Antibody variants against a cyanobacterial helix-turn-helix protein

The starting design is an antibody Fv modelled against a helix-turn-helix protein from Cyanobacteriota. All structures here are computed, as is every verdict on whether a change helps or harms binding; nothing is measured.

Target: MGRAGKALKQVLENYDISQNKLAVALGVRRSVVYRWYHELTDPTAETVAEIATALKSINPEAAAEFIRLYVGDFL

Starting design: VH: QVQLVQSGAEVKKPGASVKVSCKASGYTFTHYGMEWVRQAPRQGLEWMGEIKSAFGTTRLNQKFKDRVTMTRDTSTSTVYMELSSLRSEDTAVYYCARSDSSKGFDYWGQGTLVTVSS VL: DIVMTQTPLSLSVTPGQPASISCRSSQSLVEAPEMTDLYWYLHKPGQPPQLLIYEVSNRASGVPDRFSGSGSGTDFTLKISRVEAEDVGVYYCMQTLQFPLTFGGGTKVEIK

This is the structural model for those sequences.
């Protein structure tokens, strides 16, 4: 099972979405996204839903890929 | 231009509750958090908690032991802070402040004086 | 909780002279390279607080260049190169590294 932070890092890199752009879409401090990106903390399940929602507002394809990377092995 | 307009001053008795509103305008409401900070007479600034405007999720200062509730209404771009079981030491000016992703609390409301007296 | 200690508690400054305010945190505020979670606010009489400096040294929009911030780790300084009458108020440092967010106790600046 992949970690949500690892899936997030790959999506941000592959879709050229900055950590700050995600932070703005979530309404959080950029340090929060930094910690996930560098696997210093992992998002909770509720936070994963918020991340997916924020990614969808930026690029729906990035949101779909995030969910696929996070839990797609179980489908 | 960014504006945060708070509800007016309140006078309350010990044990009552107060609900302060903060109406935001001039920016994308969901792209910022909202912070609540208070200042009691002759004292410094005290952080009470924050709410994510996009999702309604909160982080509260444990000092208040669940006496504080924060909510928001995205359709009116308004956040609310409710403080219950008021005590005389809750007499303070209560501020809302917008939380930017990197700049901290960059815009503040005008403040709401809450006086708790018997 | 991260304790933020400001010195001095008050300053009385002749107009046109420099002022310096110290803020020390009980632990490092470095979140990441080029990300130190230290902020300065000015609370003028009769006004809400206003942001002066974000992330140690960046002036907020509209803040005059006579204000500068510096420091690293646990030791931070706000300097006013030439104090003016409109600079009167209470200055606060703040950290956002960990919850609860905390302010320093404040430094009152007055004109002599």
């Amino acid at each position: 099972m992949g970690r949500a932070g690892k899936a997030l890092k790959q999506v941000l890199e592959n879709y050229d979405i900055s950590q700050n752009k995600l932070a703005v879409a979530l309404g959080v401090r950029r340090s929060v996204v930094y910690r996930w990106y560098h696997e210093l903390t992992d998002p909770t399940a509720e936070t994963v839903a918020e991340i997916a929602t924020a990614l969808k507002s930026i690029n729906p394809e990035a949101a779909a890929e995030f969910i696929r990377l996070y839990v797609g092995d179980f489908l | 231009q960014v504006q945060l307009v708070q509800s007016g001053a309140e006078v309350k008795k010990p044990g009552a509750s107060v609900k302060v509103s903060c109406k935001a305008s001039g920016y994308t409401f969901t792209h910022y958090g909202m912070e609540w900070v208070r200042q009691a007479p002759r004292q410094g600034l005290e952080w009470m908690g924050e709410i994510k405007s996009a999702f309604g999720t909160t982080r509260l200062n444990q000092k208040f032991k669940d006496r504080v509730t924060m909510t928001r209404d995205t359709s009116t771009s308004t956040v609310y802070m409710e403080l219950s079981s008021l005590r005389s030491e809750d007499t303070a000016v209560y501020y809302c402040a917008r939380s930017d992703s990197s700049k901290g609390f960059d815009y503040w409301g005008q403040g709401t004086l809450v006086t708790v007296s018997s | 909780d991260i304790v933020m200690t400001q010195t001095p508690l008050s300053l009385s400054v002749t107009p046109g002279q420099p002022a310096s305010i110290s803020c020390r945190s009980s632990q490092s505020l470095v979140e990441a390279p080029e990300m130190t979670d230290l902020y300065w606010y000015l609370h003028k009489p009769g006004q809400p607080p206003q942001l002066l400096i974000y992330e140690v040294s960046n002036r907020a929009s509209g803040v005059p260049d006579r204000f500068s911030g510096s420091g690293s780790g646990t030791d931070f300084t706000l300097k006013i190169s030439r104090v003016e009458a409109e600079d009167v108020g209470v200055y606060y440092c703040m950290q956002t590294l960990q919850f609860p967010l905390t302010f320093g106790g404040g430094t009152k600046v007055e004109i002599k």

Numbering is sequential along each chain. Target Arg29, in a loop between helices, forms salt bridges with heavy-chain Glu35 and Glu50. On one side, heavy-chain Lys52 pairs with target Glu50, and heavy-chain Phe55 lies against target Leu26, Glu50 and Thr53. On the other, the light chain covers the target helix bearing Arg30, Ser31, Tyr34 and Arg35. Each variant is compared with the parent, the best design so far.

1. What happens with heavy-chain His31→Ile and Phe55→Tyr, plus light-chain Glu31→Gln? The variant scores far below the parent and is dropped. In the parent, the histidine touches target Val24 and the glutamate pairs with target Arg35. Glutamine gives up that charge, while tyrosine adds a hydroxyl to a packed ring. Either could cost something, but no reliable pose emerges to show which.

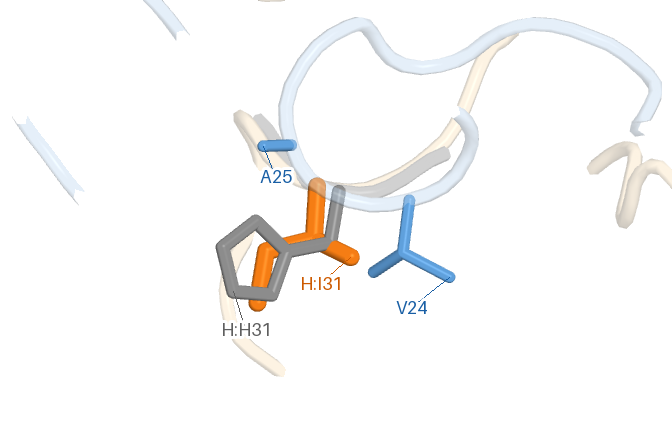
Heavy-chain His31→Ile is laid onto the parent's pose near target Val24 and Ala25, with the old side chain gray, the new one orange and target residues blue. In every panel, a dashed line is a polar contact in that particular model; some don't hold up in repeat predictions, and the text doesn't count them.

2. How about heavy-chain His31→Trp with light-chain Met35→Ser? The pair is predicted to be strongly deleterious, so the parent stays. The methionine spans target Arg30, Ser31 and Tyr34, a reach serine probably cannot match, and tryptophan may crowd target Val24. The variant's own placement is uncertain.

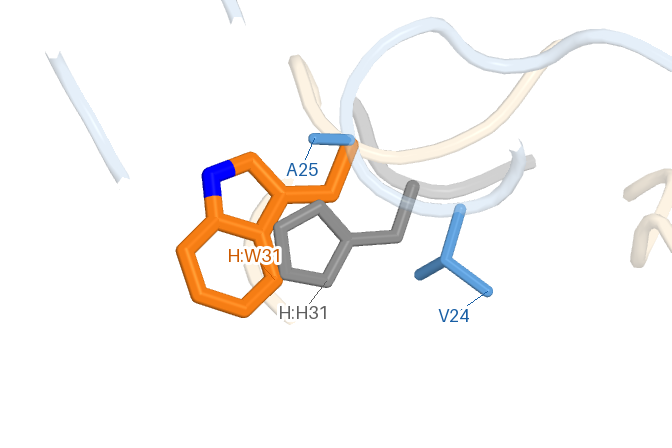
Heavy-chain His31→Trp is shown beside target Val24 and Ala25.

3. What does heavy-chain Gly33→Leu do? It is predicted to be beneficial, and this variant becomes the parent. Glycine only grazes target Gly27, whereas leucine rests against target Val28 and Arg29. Heavy-chain Ser102 also gains contact with target Arg30. The added side chain plausibly fills space beside the target's loop.

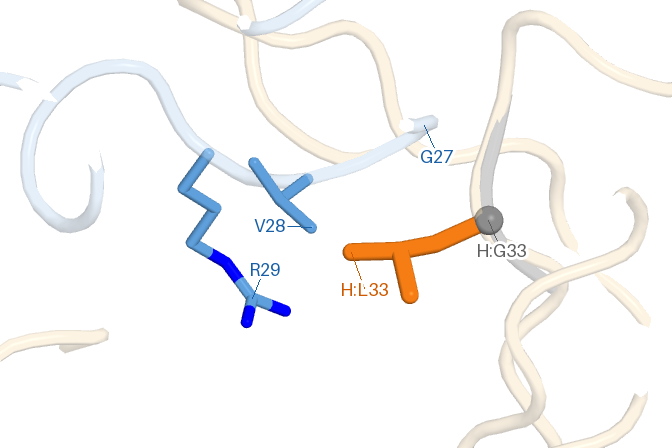
Heavy-chain Gly33→Leu appears with target Gly27, Val28 and Arg29.

4. Where do heavy-chain Leu33→Ala and Ser102→Gly, with light-chain Met35→Phe, take us? Far below the parent, which is retained. The heavy-chain changes trim side chains that meet target Val28, Arg29 and Arg30, while a rigid ring replaces the flexible methionine along the target helix. Lost packing and poor fit are both possible, though the model cannot place this variant confidently.

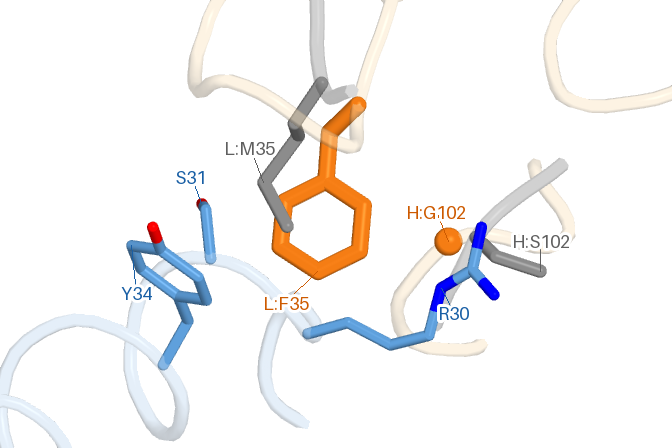
Light-chain Met35→Phe and heavy-chain Ser102→Gly are drawn with target Arg30, Ser31 and Tyr34.

5. What would you expect from heavy-chain Glu35→Arg and Phe105→Gly, plus light-chain Phe99→Tyr? They are predicted to destabilize the complex severely and are discarded. Both phenylalanines only brush target Arg29 in the parent, but the glutamate forms a salt bridge with it. Repulsion between two arginines is the natural suspect, although we have neither a trustworthy pose nor that change alone.

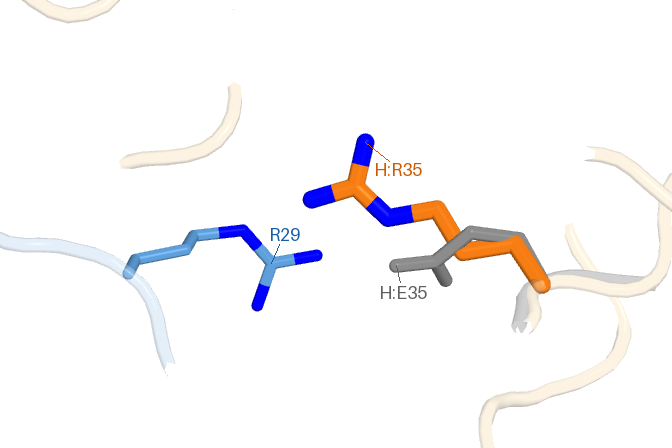
Heavy-chain Glu35→Arg is overlaid on the parent's pose beside target Arg29.

6. And heavy-chain Ser99→Lys with light-chain Leu101→Val? This variant scores far below the parent and is set aside. Both original residues lie at the fringe of target Arg29. The new geometry is unresolved, but lysine may bring unwelcome bulk and positive charge close to that arginine.

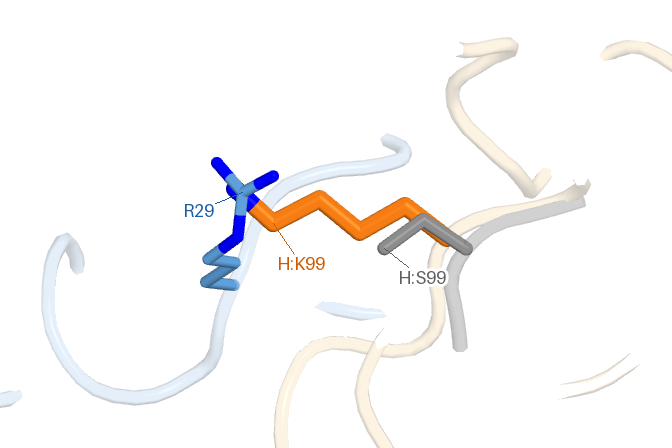
Heavy-chain Ser99→Lys is placed on the parent's pose near target Arg29.

7. How do heavy-chain His31→Leu and light-chain Glu31→Leu fare together? They are predicted to be deleterious, and the parent stands. The heavy-chain leucine merely skims target Val24, Ala25 and Gly27, where histidine sits against the valine. The light-chain leucine keeps contact with target Ser31 and Arg35 and adds Tyr34, but loses the salt bridge. Elsewhere, heavy-chain Thr57 reaches target Glu46, and light-chain Leu97 makes a backbone hydrogen bond to target Arg35. This variant alone cannot tell us which leucine is costly.

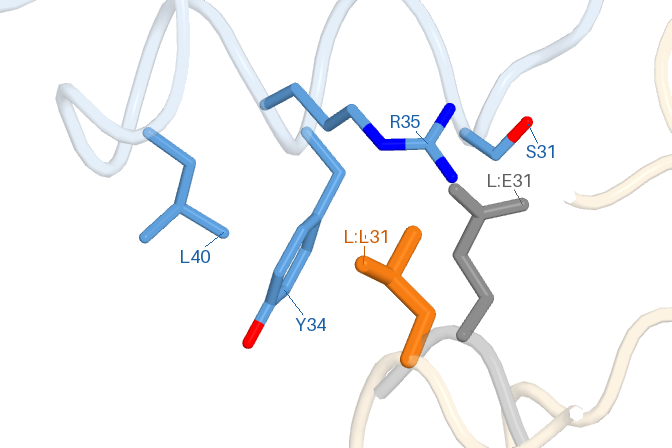
Light-chain Glu31→Leu is shown among target Ser31, Tyr34, Arg35 and Leu40.

8. What if heavy-chain Leu33→Ser accompanies heavy-chain Ser99→Lys? The prediction is strongly deleterious, and neither is kept. Serine likely forfeits leucine's packing against target Val28 and Arg29, and lysine again puts positive charge near that arginine. No dependable pose is available to check either idea.

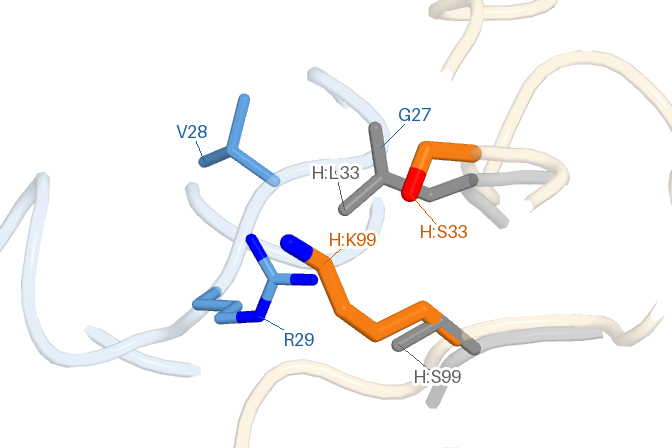
Heavy-chain Leu33→Ser and Ser99→Lys are laid onto the parent's pose by target Gly27, Val28 and Arg29.

9. What follows from heavy-chain His31→Leu, Tyr32→His and Ala54→Lys? The variant scores far below the parent and goes no further. The original histidine contacts target Val24, while the tyrosine and alanine lightly touch target Gly27 and Leu26, respectively. Replacing the histidine is a recurring suspect, but with the pose uncertain, contacts do not explain the drop.

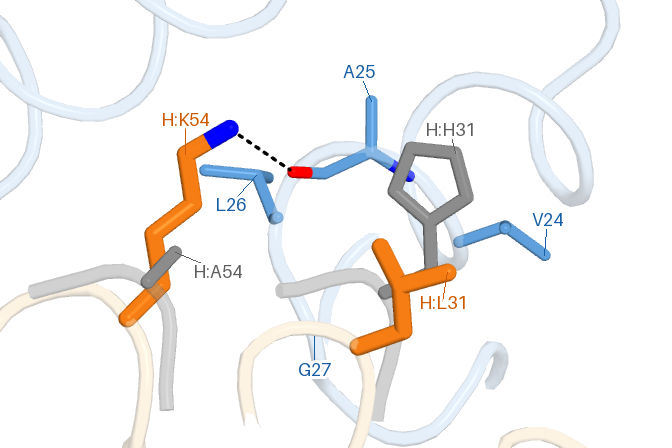
Heavy-chain His31→Leu and Ala54→Lys appear with target Val24, Ala25, Leu26 and Gly27.

10. How about light-chain Asp37→Leu and Leu97→Met? They are predicted to stabilize the complex greatly, giving us a new parent. Neither old residue holds a steady target contact in the outgoing parent. Now the leucine meets target Ser31, and the methionine makes a backbone hydrogen bond to target Arg35. Light-chain Glu31 also shifts its packing from target Ser31 to Tyr34. Removing an aspartate may spare the cost of burying an unpaired charge, though the credit belongs to the pair.

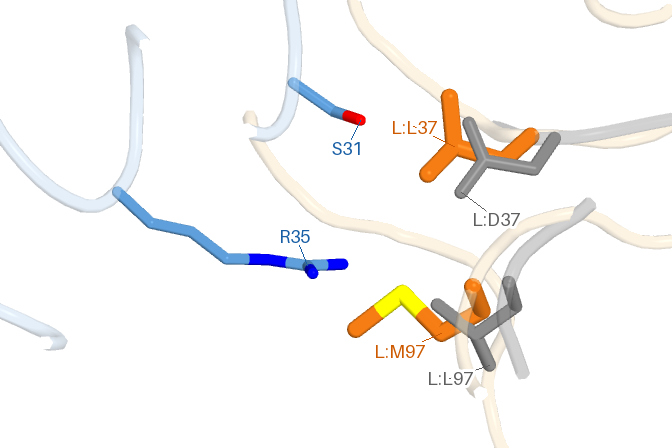
Light-chain Asp37→Leu and Leu97→Met are drawn with target Ser31 and Arg35.

11. What does light-chain Glu31→Asp do? It is predicted to be deleterious and is not adopted. The salt bridge to target Arg35 survives, but the shorter side chain loses target Tyr34, and light-chain Thr96 loses its contact with target Arg29. Reach seems to matter here even when charge is preserved.

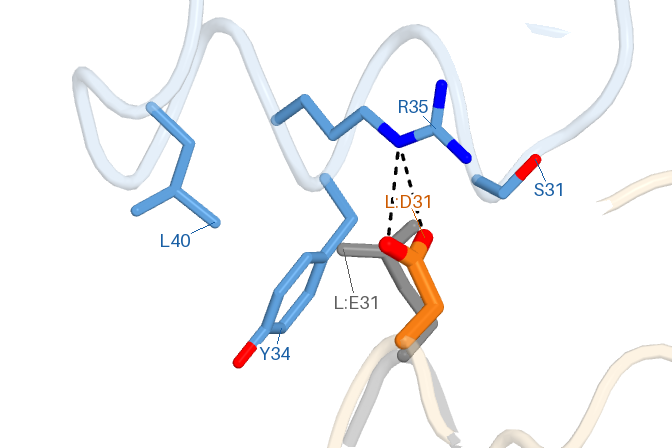
Light-chain Glu31→Asp is shown with target Ser31, Tyr34, Arg35 and Leu40.

12. And light-chain Phe99→Gln? The change is predicted to be neutral, so the parent remains. Ring and amide alike only brush target Arg29, which suggests that this side chain contributes little.

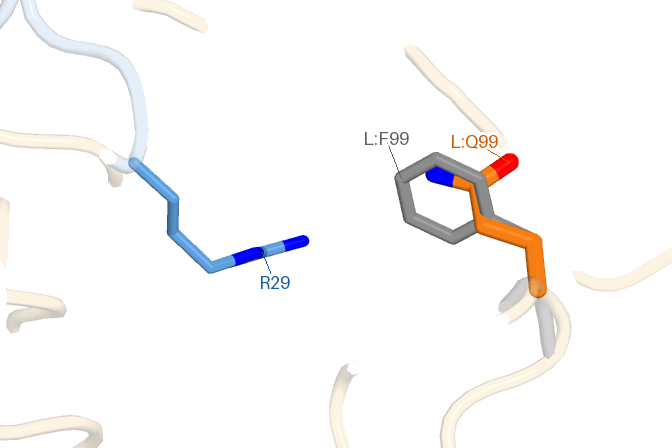
Light-chain Phe99→Gln appears beside target Arg29.

13. Where do heavy-chain His31→Lys and Thr57→Tyr, with light-chain Leu37→Tyr, land? They score far below the parent and are rejected. All three positions are engaged in the parent: histidine against target Val24, threonine hydrogen-bonded to target Glu50, and leucine against target Ser31. The tyrosines may be too bulky, but the variant has no convincing pose to confirm it.

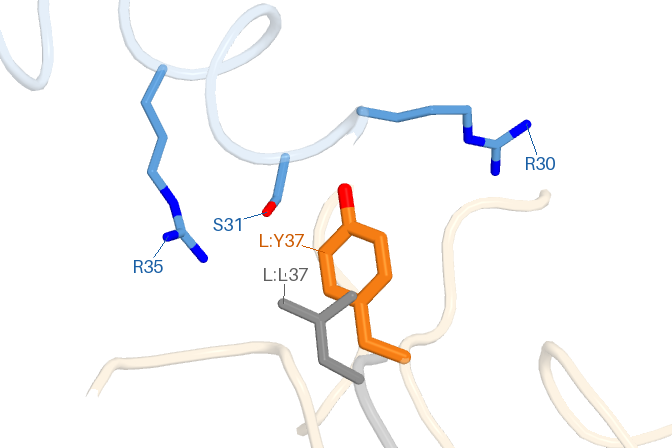
Light-chain Leu37→Tyr is drawn near target Arg30, Ser31 and Arg35.

14. What would you expect from heavy-chain Leu33→Gly and Ser102→Thr? The variant scores about level with the parent and does not replace it. Leucine's packing against target Val28 and Arg29 gives way to a hydrogen bond between the backbones of the glycine and target Gly27. Threonine keeps the contact with target Arg30 and adds a hydrogen bond to target Asn20. Gains and losses appear to cancel.

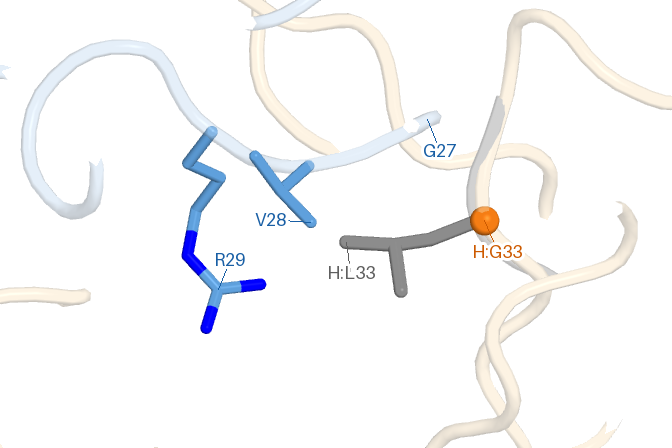
Heavy-chain Leu33→Gly is shown with target Gly27, Val28 and Arg29.

15. What if light-chain Glu31→Leu joins heavy-chain Leu33→Gly and Ser102→Thr? This variant scores above the parent and takes its place. The glycine again bonds to target Gly27, and the threonine touches target Arg30. The light-chain leucine gives up a salt bridge but lies across target Ser31, Tyr34 and Arg35. Since the heavy-chain pair alone is neutral, the gain points to this leucine, probably through broader packing. The loss in variant 7 may therefore reflect heavy-chain His31→Leu, or that variant's different surroundings.

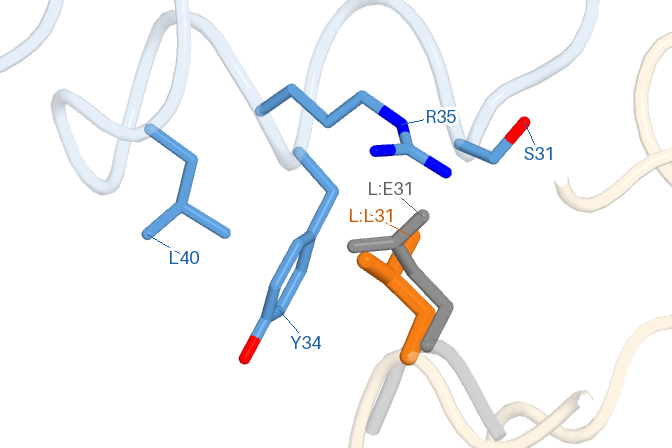
Light-chain Glu31→Leu appears among target Ser31, Tyr34, Arg35 and Leu40.

16. How do heavy-chain Glu50→Tyr, Phe55→Leu and Ser101→Arg fare? They are predicted to destabilize the complex greatly, and the parent is kept. Tyrosine loses the salt bridge to target Arg29, and leucine retains target Glu50 but lets go of Leu26 and Thr53. Arginine keeps serine's backbone bond to target Arg30 but trades the hydrogen bond to target Asn20 for packing across Asn20, Ala23, Val24 and Arg29. Heavy-chain Thr57 gains packing against target Glu50, while heavy-chain Gly33 loses its backbone bond. The new contacts apparently cannot repay the lost ones.

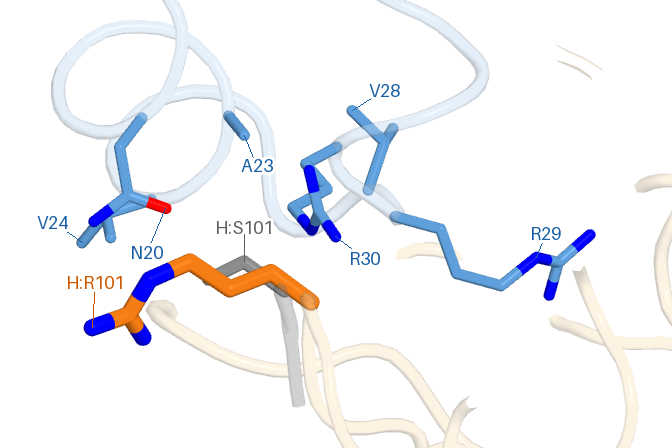
Heavy-chain Ser101→Arg is drawn with target Asn20, Ala23, Val24, Val28, Arg29 and Arg30.

The best design overall is variant 15, which scores far above the start and has a confidently predicted interface. It carries heavy-chain Ser102→Thr and light-chain Glu31→Leu, Asp37→Leu and Leu97→Met, with heavy-chain position 33 back at glycine.

Final design: VH: QVQLVQSGAEVKKPGASVKVSCKASGYTFTHYGMEWVRQAPRQGLEWMGEIKSAFGTTRLNQKFKDRVTMTRDTSTSTVYMELSSLRSEDTAVYYCARSDSTKGFDYWGQGTLVTVSS VL: DIVMTQTPLSLSVTPGQPASISCRSSQSLVLAPEMTLLYWYLHKPGQPPQLLIYEVSNRASGVPDRFSGSGSGTDFTLKISRVEAEDVGVYYCMQTMQFPLTFGGGTKVEIK

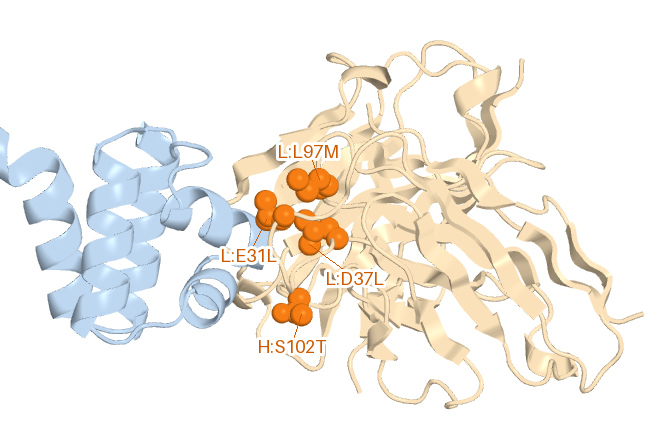
The final complex is shown with the target pale blue, the binder pale orange and side chains that differ from the start as orange spheres.

So what does this target want? The predictions favor designs that keep acidic partners for two target arginines: heavy-chain Glu35 and Glu50 for Arg29, and light-chain Glu55 for Arg30. The favored heavy chain also retains rings at His31 and Phe55 for packing, Lys52 and Thr57 as polar partners for target Glu50, and a small hydrogen-bonding Ser101, though none of these is tested alone. Along the target's Ser31, Tyr34 and Arg35, the predictions favor aliphatic light-chain residues: leucine at 31 and 37, and methionine at 35 and 97. Heavy-chain position 33 accepts leucine, or glycine alongside Thr102, and light-chain position 99 tolerates glutamine.

And what should we avoid? The predictions disfavor shortening light-chain Glu31 to aspartate. On the less direct evidence of combined changes, they also disfavor positive charge near target Arg29, replacing heavy-chain His31, and aromatic rings at light-chain positions 35 and 37.